Minibinder variants against Burkholderia TonB

Target, the energy transducer TonB from Burkholderia (possibly one domain of it): MPSNTSQTQTQTQTQTQTQTQTQAAPAPATPRFVTHPECALVKPDYPPQSLRMGEHGTVLVELETDAGGSVVVARVVTGSGYPRLDAAAREAVLASRCASHVENGTQIAIRARAPITFNLDD

Starting design, a 75-residue minibinder: GWLQVDLGDIYTLIPETEIARLAEENPDRNSPAYRRYRRLRRRIRREGRRAIRRARREGLDPAEALFAMARRVLA

Predicted structure:
């Protein structure tokens, strides 16, 4: 088991058993955070089970867009307390779009946070 | 913050405007700043709904129509 000596000091073999940073090649550039982007957010469908159980609240969802403004990542950063609502909010944000953001004449990807509220009086 | 307007199956988020900022700093709902804020919200709601309907009728992207409407209204 020669080359696989686990304690080889030549740590250039980042593909070793130490987690193969297979995703390392695409170290994503962190998109610029925009505090108040212009977006057209899909309004989520209220989950029927949540309506029957009286679940409500606000989900804070962080989104990332591509350079053209399509949402490509969404994650819940502050949940409502109800996983079903959180999932519905995330899915709606994933289906949404923001205006393309231009800096120095170039469209760029952005990151932002959007509140999604589920109100029982809907 | 920003101006968030419910247009039915879409709601639009528009960047913080001076009008929205002034309304937040003057919480009196009867203040001139807050009245301007409400008028802007109502205009965005009306124009946004119109833009969505037109885009869908013409087979165009509703989101792009909303962005164009927002630039026109806020110019």
């Amino acid at each position: 088991m020669p080359s696989n000596t686990s304690q080889t000091q030549t740590q250039t073999q980042t593909q070793t058993q130490t987690q193969t940073q297979t995703q390392a090649a695409p170290a994503p550039a962190t998109p610029r955070f925009v505090t108040h982007p212009e977006c057209a957010l899909v309004k989520p469908d209220y989950p029927p089970q949540s309506l029957r159980m009286g679940e409500h609240g606000t989900v804070l969802v962080e989104l990332e867009t591509d350079a053209g403004g399509s949402v490509v990542v969404a994650r819940v950063v502050t949940g409502s307390g109800y996983p079903r609502l959180d999932a519905a909010a995330r899915e709606a944000v994933l289906a949404s779009r923001c205006a393309s953001h231009v800096e120095n004449g170039t469209q760029i990807a952005i990151r932002a946070r959007a509140p999604i509220t589920f109100n029982l009086d809907d | 913050g920003w101006l968030q307007v419910d247009l039915g199956d879409i709601y639009t988020l528009i960047p913080e405007t001076e009008i929205a900022r002034l309304a937040e700093e003057n919480p009196d709902r009867n203040s001139p700043a807050y009245r301007r804020y409400r008028r802007l919200r109502r205009r965005i709601r009306r124009e946004g709904r119109r833009a969505i309907r037109r885009a869908r009728r013409e087979g165009l992207d509703p989101a792009e129509a909303l962005f164009a409407m927002a630039r026109r209204v806020l110019a």

The site centered on target C39 to V42, a strand flanked by the loop residues H36, P37, E38 and K43, with R97 to A99 and R113 to P115 nearby. All structures and outcomes here were computed, and no affinity was measured.

In the starting design, the binder's strand 2 paired with the target strand. On binder strand 1, W2 rested against target H36, P37, A114 and P115, and D6 formed a salt bridge with target K43. Binder helix 3 covered the region around target R97. Each variant was made by mutating the running best, initially the starting design.

Variant 1. The mutations were I10D, I14T, E16D and L22E. Binder I10, in a loop, had packed on target A40, while I14 and E16 on strand 2 and L22 on helix 1 had no lasting target contact. When these mutations were modeled, the complex with the target was stabilized, and all four were carried forward. The pose shifted, and the backbone hydrogen bonds from binder D9, Y11 and L13 to target K43, L41 and C39 gave way to a pairing through binder D10, T12 and T14. T14 also hydrogen-bonded to the backbone of target P37 and C39 and packed on L41, and binder W2 extended its contacts. Threonine suits a strand and offers a hydroxyl that isoleucine lacks, which may have favored the new register, although no mutation was tested alone.

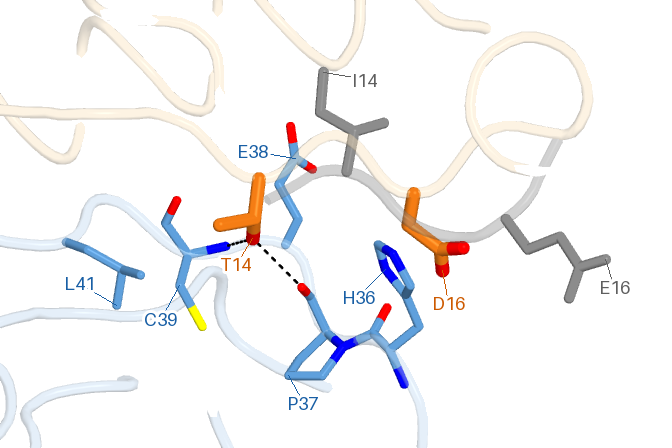
I14T and E16D beside target H36 to C39 and L41, with old side chains in gray, new ones in orange and target residues in blue. These views use one predicted model apiece and draw its polar contacts as dashes; a bond that most other predictions lack is treated as absent in the text.

Variant 2. This variant combined L3I, D9S, D10N and E24S. Binder L3 and E24 had grazed target H36, D9 had grazed target K43, and D10 had paired with the K43 backbone. Its affinity for the target was estimated to be far lower than that of the running best. N10 kept the backbone bond and only marginal contacts disappeared, so the contacts explained little. Removing two negative charges near target K43 may have weakened an electrostatic attraction.

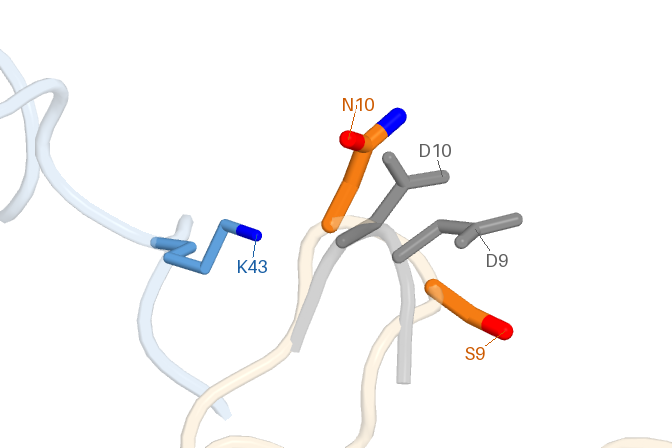
D10N and D9S with target K43.

Variant 3. T14V and D16E changed strand 2, and A63S and E64R changed helix 3. Binder T14 had bonded to target P37 and C39, D16 had brushed target H36 and E38, and A63 and E64 had met target R97 through packing and a salt bridge, respectively. The predicted effect on binding was strongly unfavorable. No reliable binding arrangement emerged. Valine lacks threonine's hydroxyl, and E64R put a positive charge where an acid had paired with arginine, so either could have contributed.

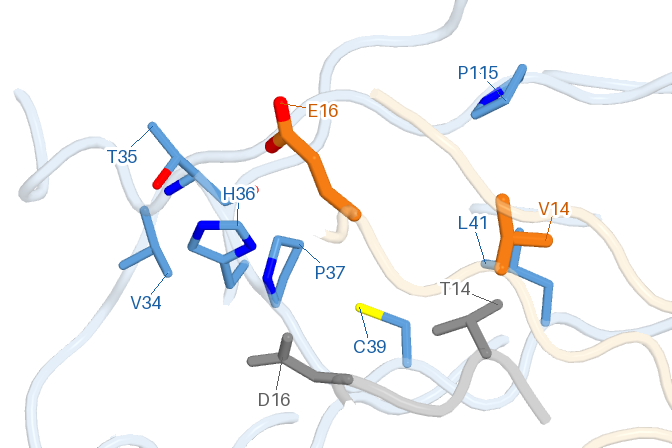
T14V and D16E with target V34 to P37, C39, L41 and P115.

Variant 4. The mutations were G1I, W2N, T12F and F67I. Binder G1 had grazed target P115, W2 had lain across target H36, P37 and A112 to P115, and T12 had paired with target L41. Binder F67, on helix 3, had covered target E38 to A40 and R97 to A99. In the model, the complex was destabilized. N2 made no persistent contact and I67 no longer reached target E38 or C39, while F12 kept the backbone bond and packed on target K43. The loss of two broad aromatic surfaces probably outweighed the scattered new contacts.

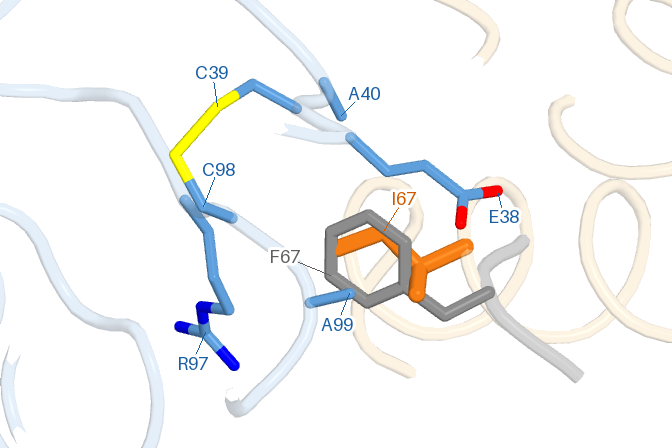
F67I with target E38 to A40 and R97 to A99.

Variant 5. The single mutation D6W replaced the strand 1 aspartate that had formed a salt bridge with target K43. The variant's estimated affinity was far below that of the running best. W6 packed on K43 but could not pair with its charge. Because nothing else was mutated, this was good evidence that the position favored an acid over nonpolar bulk.

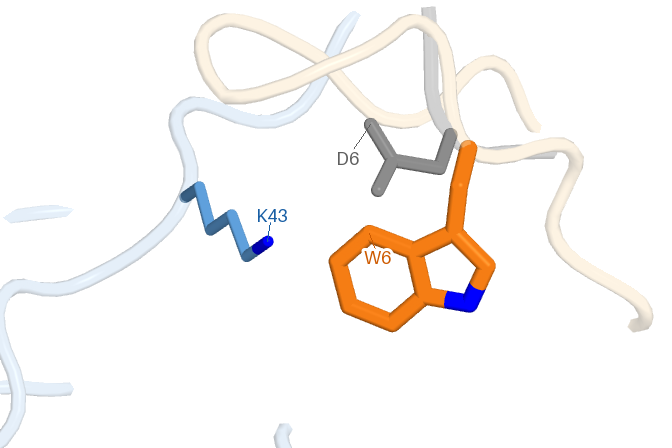
D6W with target K43.

Variant 6. P27L changed a binder loop residue with no sustained target contact, and A63P changed a helix 3 residue that had packed on target R97. The predicted effect on binding was favorable, and both mutations joined the running best. P63 still packed on R97 and L27 still made no steady contact, so the contacts did not account for the gain. Proline often fits the first turn of a helix and may have stiffened this one, but the two mutations were not separated.

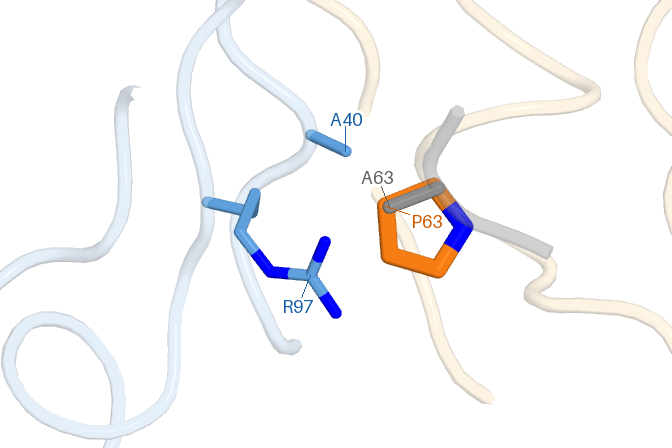
A63P with target A40 and R97.

Variant 7. P15Q was paired with F67A. Binder P15, on strand 2, had only brushed target E38, whereas F67 had spanned target E38 to A40 and R97 to A99. When the pair was modeled, the complex was severely destabilized. The binder had no dependable placement on the target. Shrinking the phenyl ring to a methyl group would empty the space between those two target segments, which seemed the likelier cause, though P15Q may have added to it.

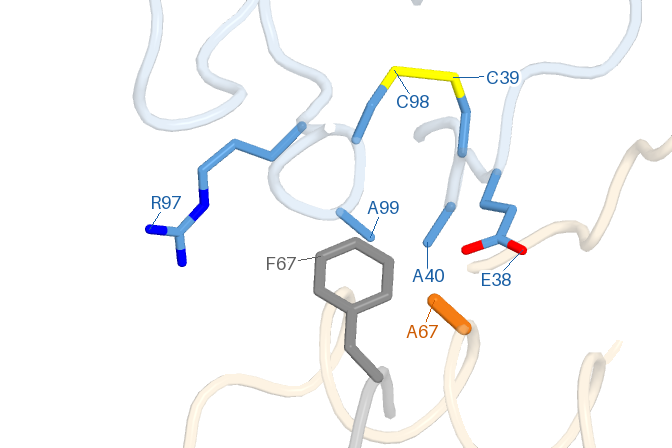
F67A with target E38 to A40 and R97 to A99.

Variant 8. L13K alone replaced a strand 2 leucine that had lightly touched target E38, C39 and A40. Affinity was estimated to be much lower than that of the running best. No credible pose was found, despite the chance for lysine to pair with target E38. The leucine's faint contacts did not explain so large a loss. It may have supported the binder's own packing, or the position may have been too enclosed for a charge.

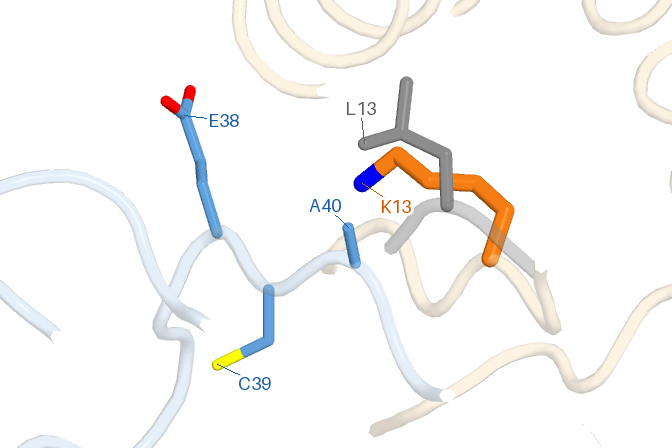
L13K with target E38, C39 and A40.

Variant 9. P15V was the only mutation, at the strand 2 proline that had skimmed target E38. The predicted effect on binding was favorable, and V15 was kept in the running best. Valine packed against target E38, and binder D6 added packing on target K43. Binder W2 settled on target H36 and bonded to the P37 backbone, giving up target T35, L41 and A112. Valine favors strand geometry and restores the backbone NH that proline lacks, so it probably gave a more regular strand as well as closer packing.

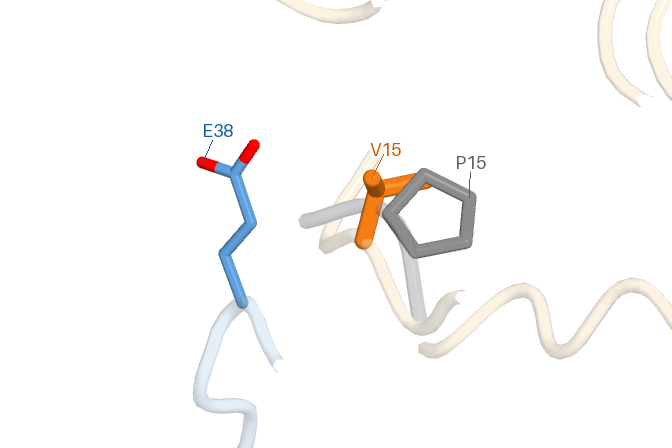
P15V with target E38.

Variant 10. The mutations were L13M, D61G, E64T and A70K. Binder D61, in the loop before helix 3, had formed a salt bridge with target R97. The other binder contacts had been light: L13 with target C39 and A40, E64 with target R97, and A70 with target E38. The modeled complex was strongly destabilized. K70 gained a salt bridge with target E38, but binder V15 and F67 lost their packing there, and neither G61 nor T64 held on to target R97. The new ion pair apparently could not make up for the lost packing and the removal of both acids near R97.

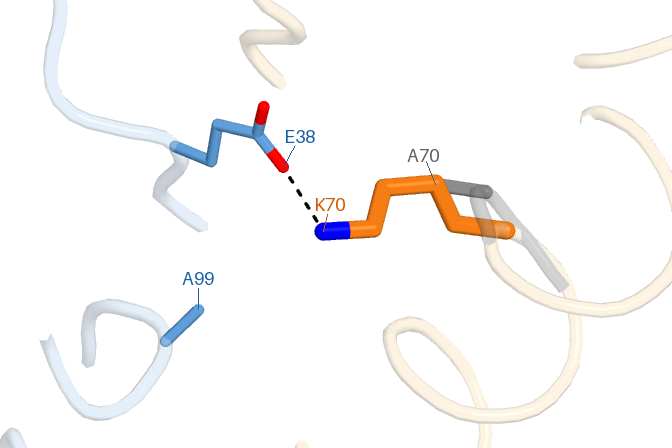
A70K with target E38 and A99.

Variant 11. L13F and F67L swapped a leucine and a phenylalanine. Binder L13 had grazed target C39 and A40, and F67 had bridged the target strand and the R97 to A99 loop. Estimated affinity fell far below that of the running best. F13 packed on target E38 and C39, while L67 lost E38. Binder W2 and T14 both lost their hydrogen bonds to the target P37 backbone, suggesting that the relocated bulk had disturbed the fit along that loop.

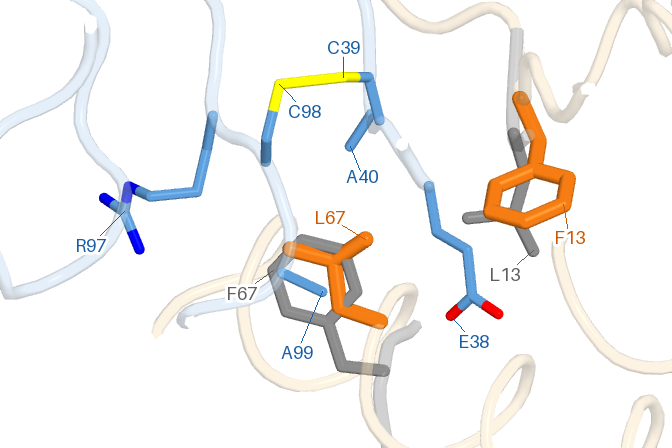
F67L and L13F with target E38 to A40 and R97 to A99.

Variant 12. This variant carried D10E, Y11H, D16N and A70P. Binder D10 had paired with the target K43 backbone, Y11 had packed on target A40 and V42, D16 had hydrogen-bonded to target H36, and A70 had brushed target E38. The predicted effect on binding was very unfavorable. E10 kept its backbone bond, but H11 lost target V42, N16 lost the bond to H36, and binder V15 came off target E38. A proline well inside helix 3 could also have distorted it, so the blame could not be assigned to one mutation.

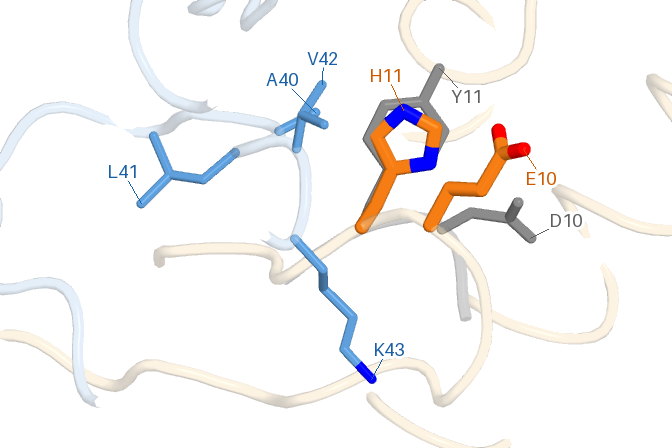
Y11H and D10E with target A40 to K43.

Variant 13. G1T and V15E replaced binder residues that had, respectively, grazed target H36 and packed on target E38. When they were modeled, the complex was greatly destabilized. T1 touched H36 as lightly as glycine had, but E15 placed a negative charge next to target E38. Binder D16 lost its hydrogen bond to H36, and F67 lost its packing on E38. Repulsion between the two glutamates was the most plausible cause.

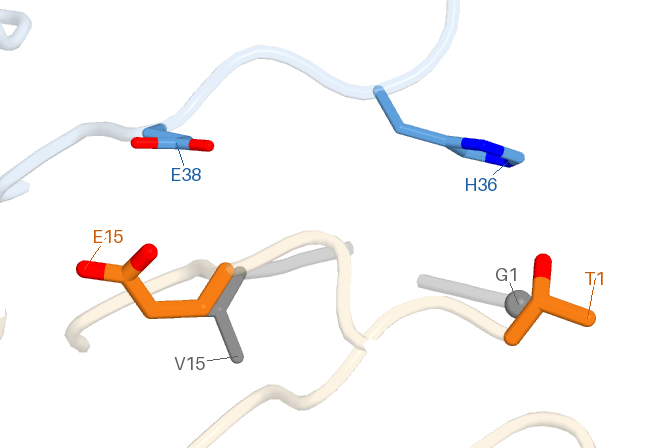
V15E and G1T with target H36 and E38.

Variant 14. E64F and F67V both changed helix 3, where E64 had lightly touched target R97 and F67 had covered target E38 to A40 and R97 to A99. Affinity was estimated to be far lower than that of the running best. F64 packed on target G69, S70 and R97, but V67 retained only target C39, C98 and A99, and binder Y11 and V15 lost packing on target A40 and E38. A ring one helical turn away apparently did not substitute for the ring at 67.

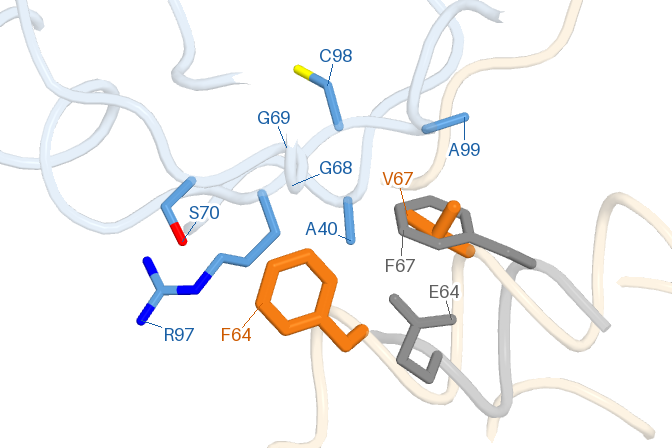
F67V and E64F with target A40, G68 to S70 and R97 to A99.

Variant 15. The mutations were T14E and F67W. Binder T14 had bonded to the backbone of target P37 and C39, and F67 had lain between the target strand and the R97 to A99 loop. The predicted effect on binding was strongly unfavorable. The complex could not be modeled with confidence. Glutamate cannot donate threonine's hydroxyl hydrogen bond and would add charge near target E38, while tryptophan may have been too large for its space.

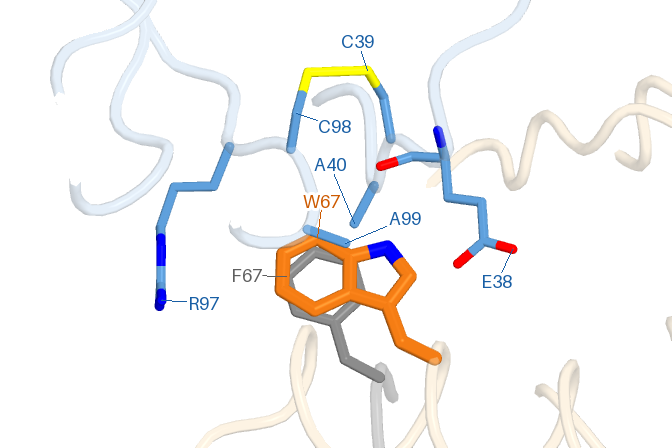
F67W with target E38 to A40 and R97 to A99.

Variant 16. T12S was combined with F67I. Binder T12 had paired with the target L41 backbone, and F67 had packed on both the target strand and the R97 to A99 loop. The modeled complex was greatly destabilized. S12 kept the backbone bond, but I67 reached only the loop, and binder Y11 lost target A40. As in variant 4, isoleucine seemed too short to span the site, although serine's weaker strand preference may also have mattered.

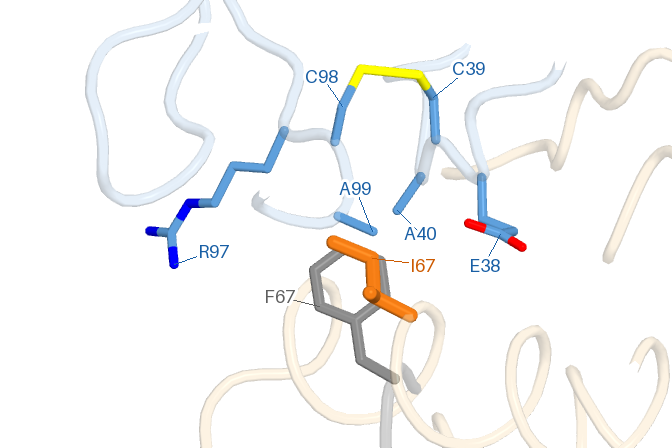
F67I with target E38 to A40 and R97 to A99.

The best design overall was variant 9, which carried I10D, I14T, P15V, E16D, L22E, P27L and A63P. It had a confidently modeled interface and was predicted to bind far better than the starting design.

Final design: GWLQVDLGDDYTLTVDTEIAREAEENLDRNSPAYRRYRRLRRRIRREGRRAIRRARREGLDPPEALFAMARRVLA

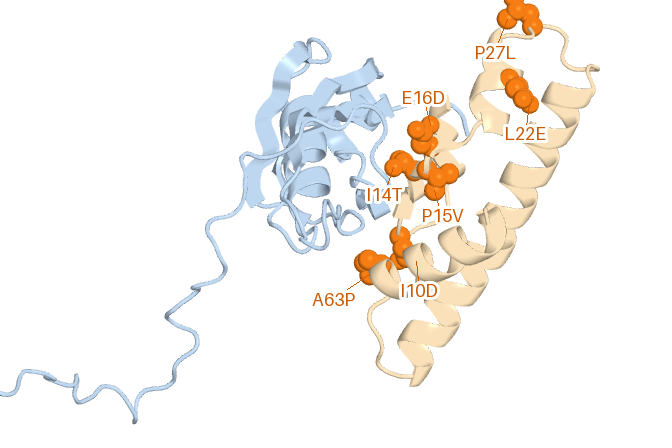
The whole final complex, with the target in pale blue, the binder in pale orange and the side chains that differ from the start as orange spheres.

Against this target, the predictions favored a binder strand paired with target C39, L41 and K43 through the backbone of binder positions 14, 12 and 10. Along it, they favored a threonine at 14 to bond to the target backbone, a valine at 15 against target E38, and retention of leucine at 13. The best design also had Y11 on target A40 and V42, and D16 bonded to target H36.

Two aromatic residues flanked that strand: binder W2 on target H36, P37, A114 and P115, and binder F67 between target E38 to A40 and R97 to A99. Every variant that replaced either was predicted to bind worse, though each carried other mutations too. The predictions also favored acids facing the target's basic residues, most clearly binder D6 at target K43 and, less directly, binder D61 at target R97, beside the compact P63.

On the same computed evidence, the changes to avoid were an acid at binder position 15, a lysine at 13, trading the salt bridge at 6 for bulk, and probably any smaller or larger side chain at 67.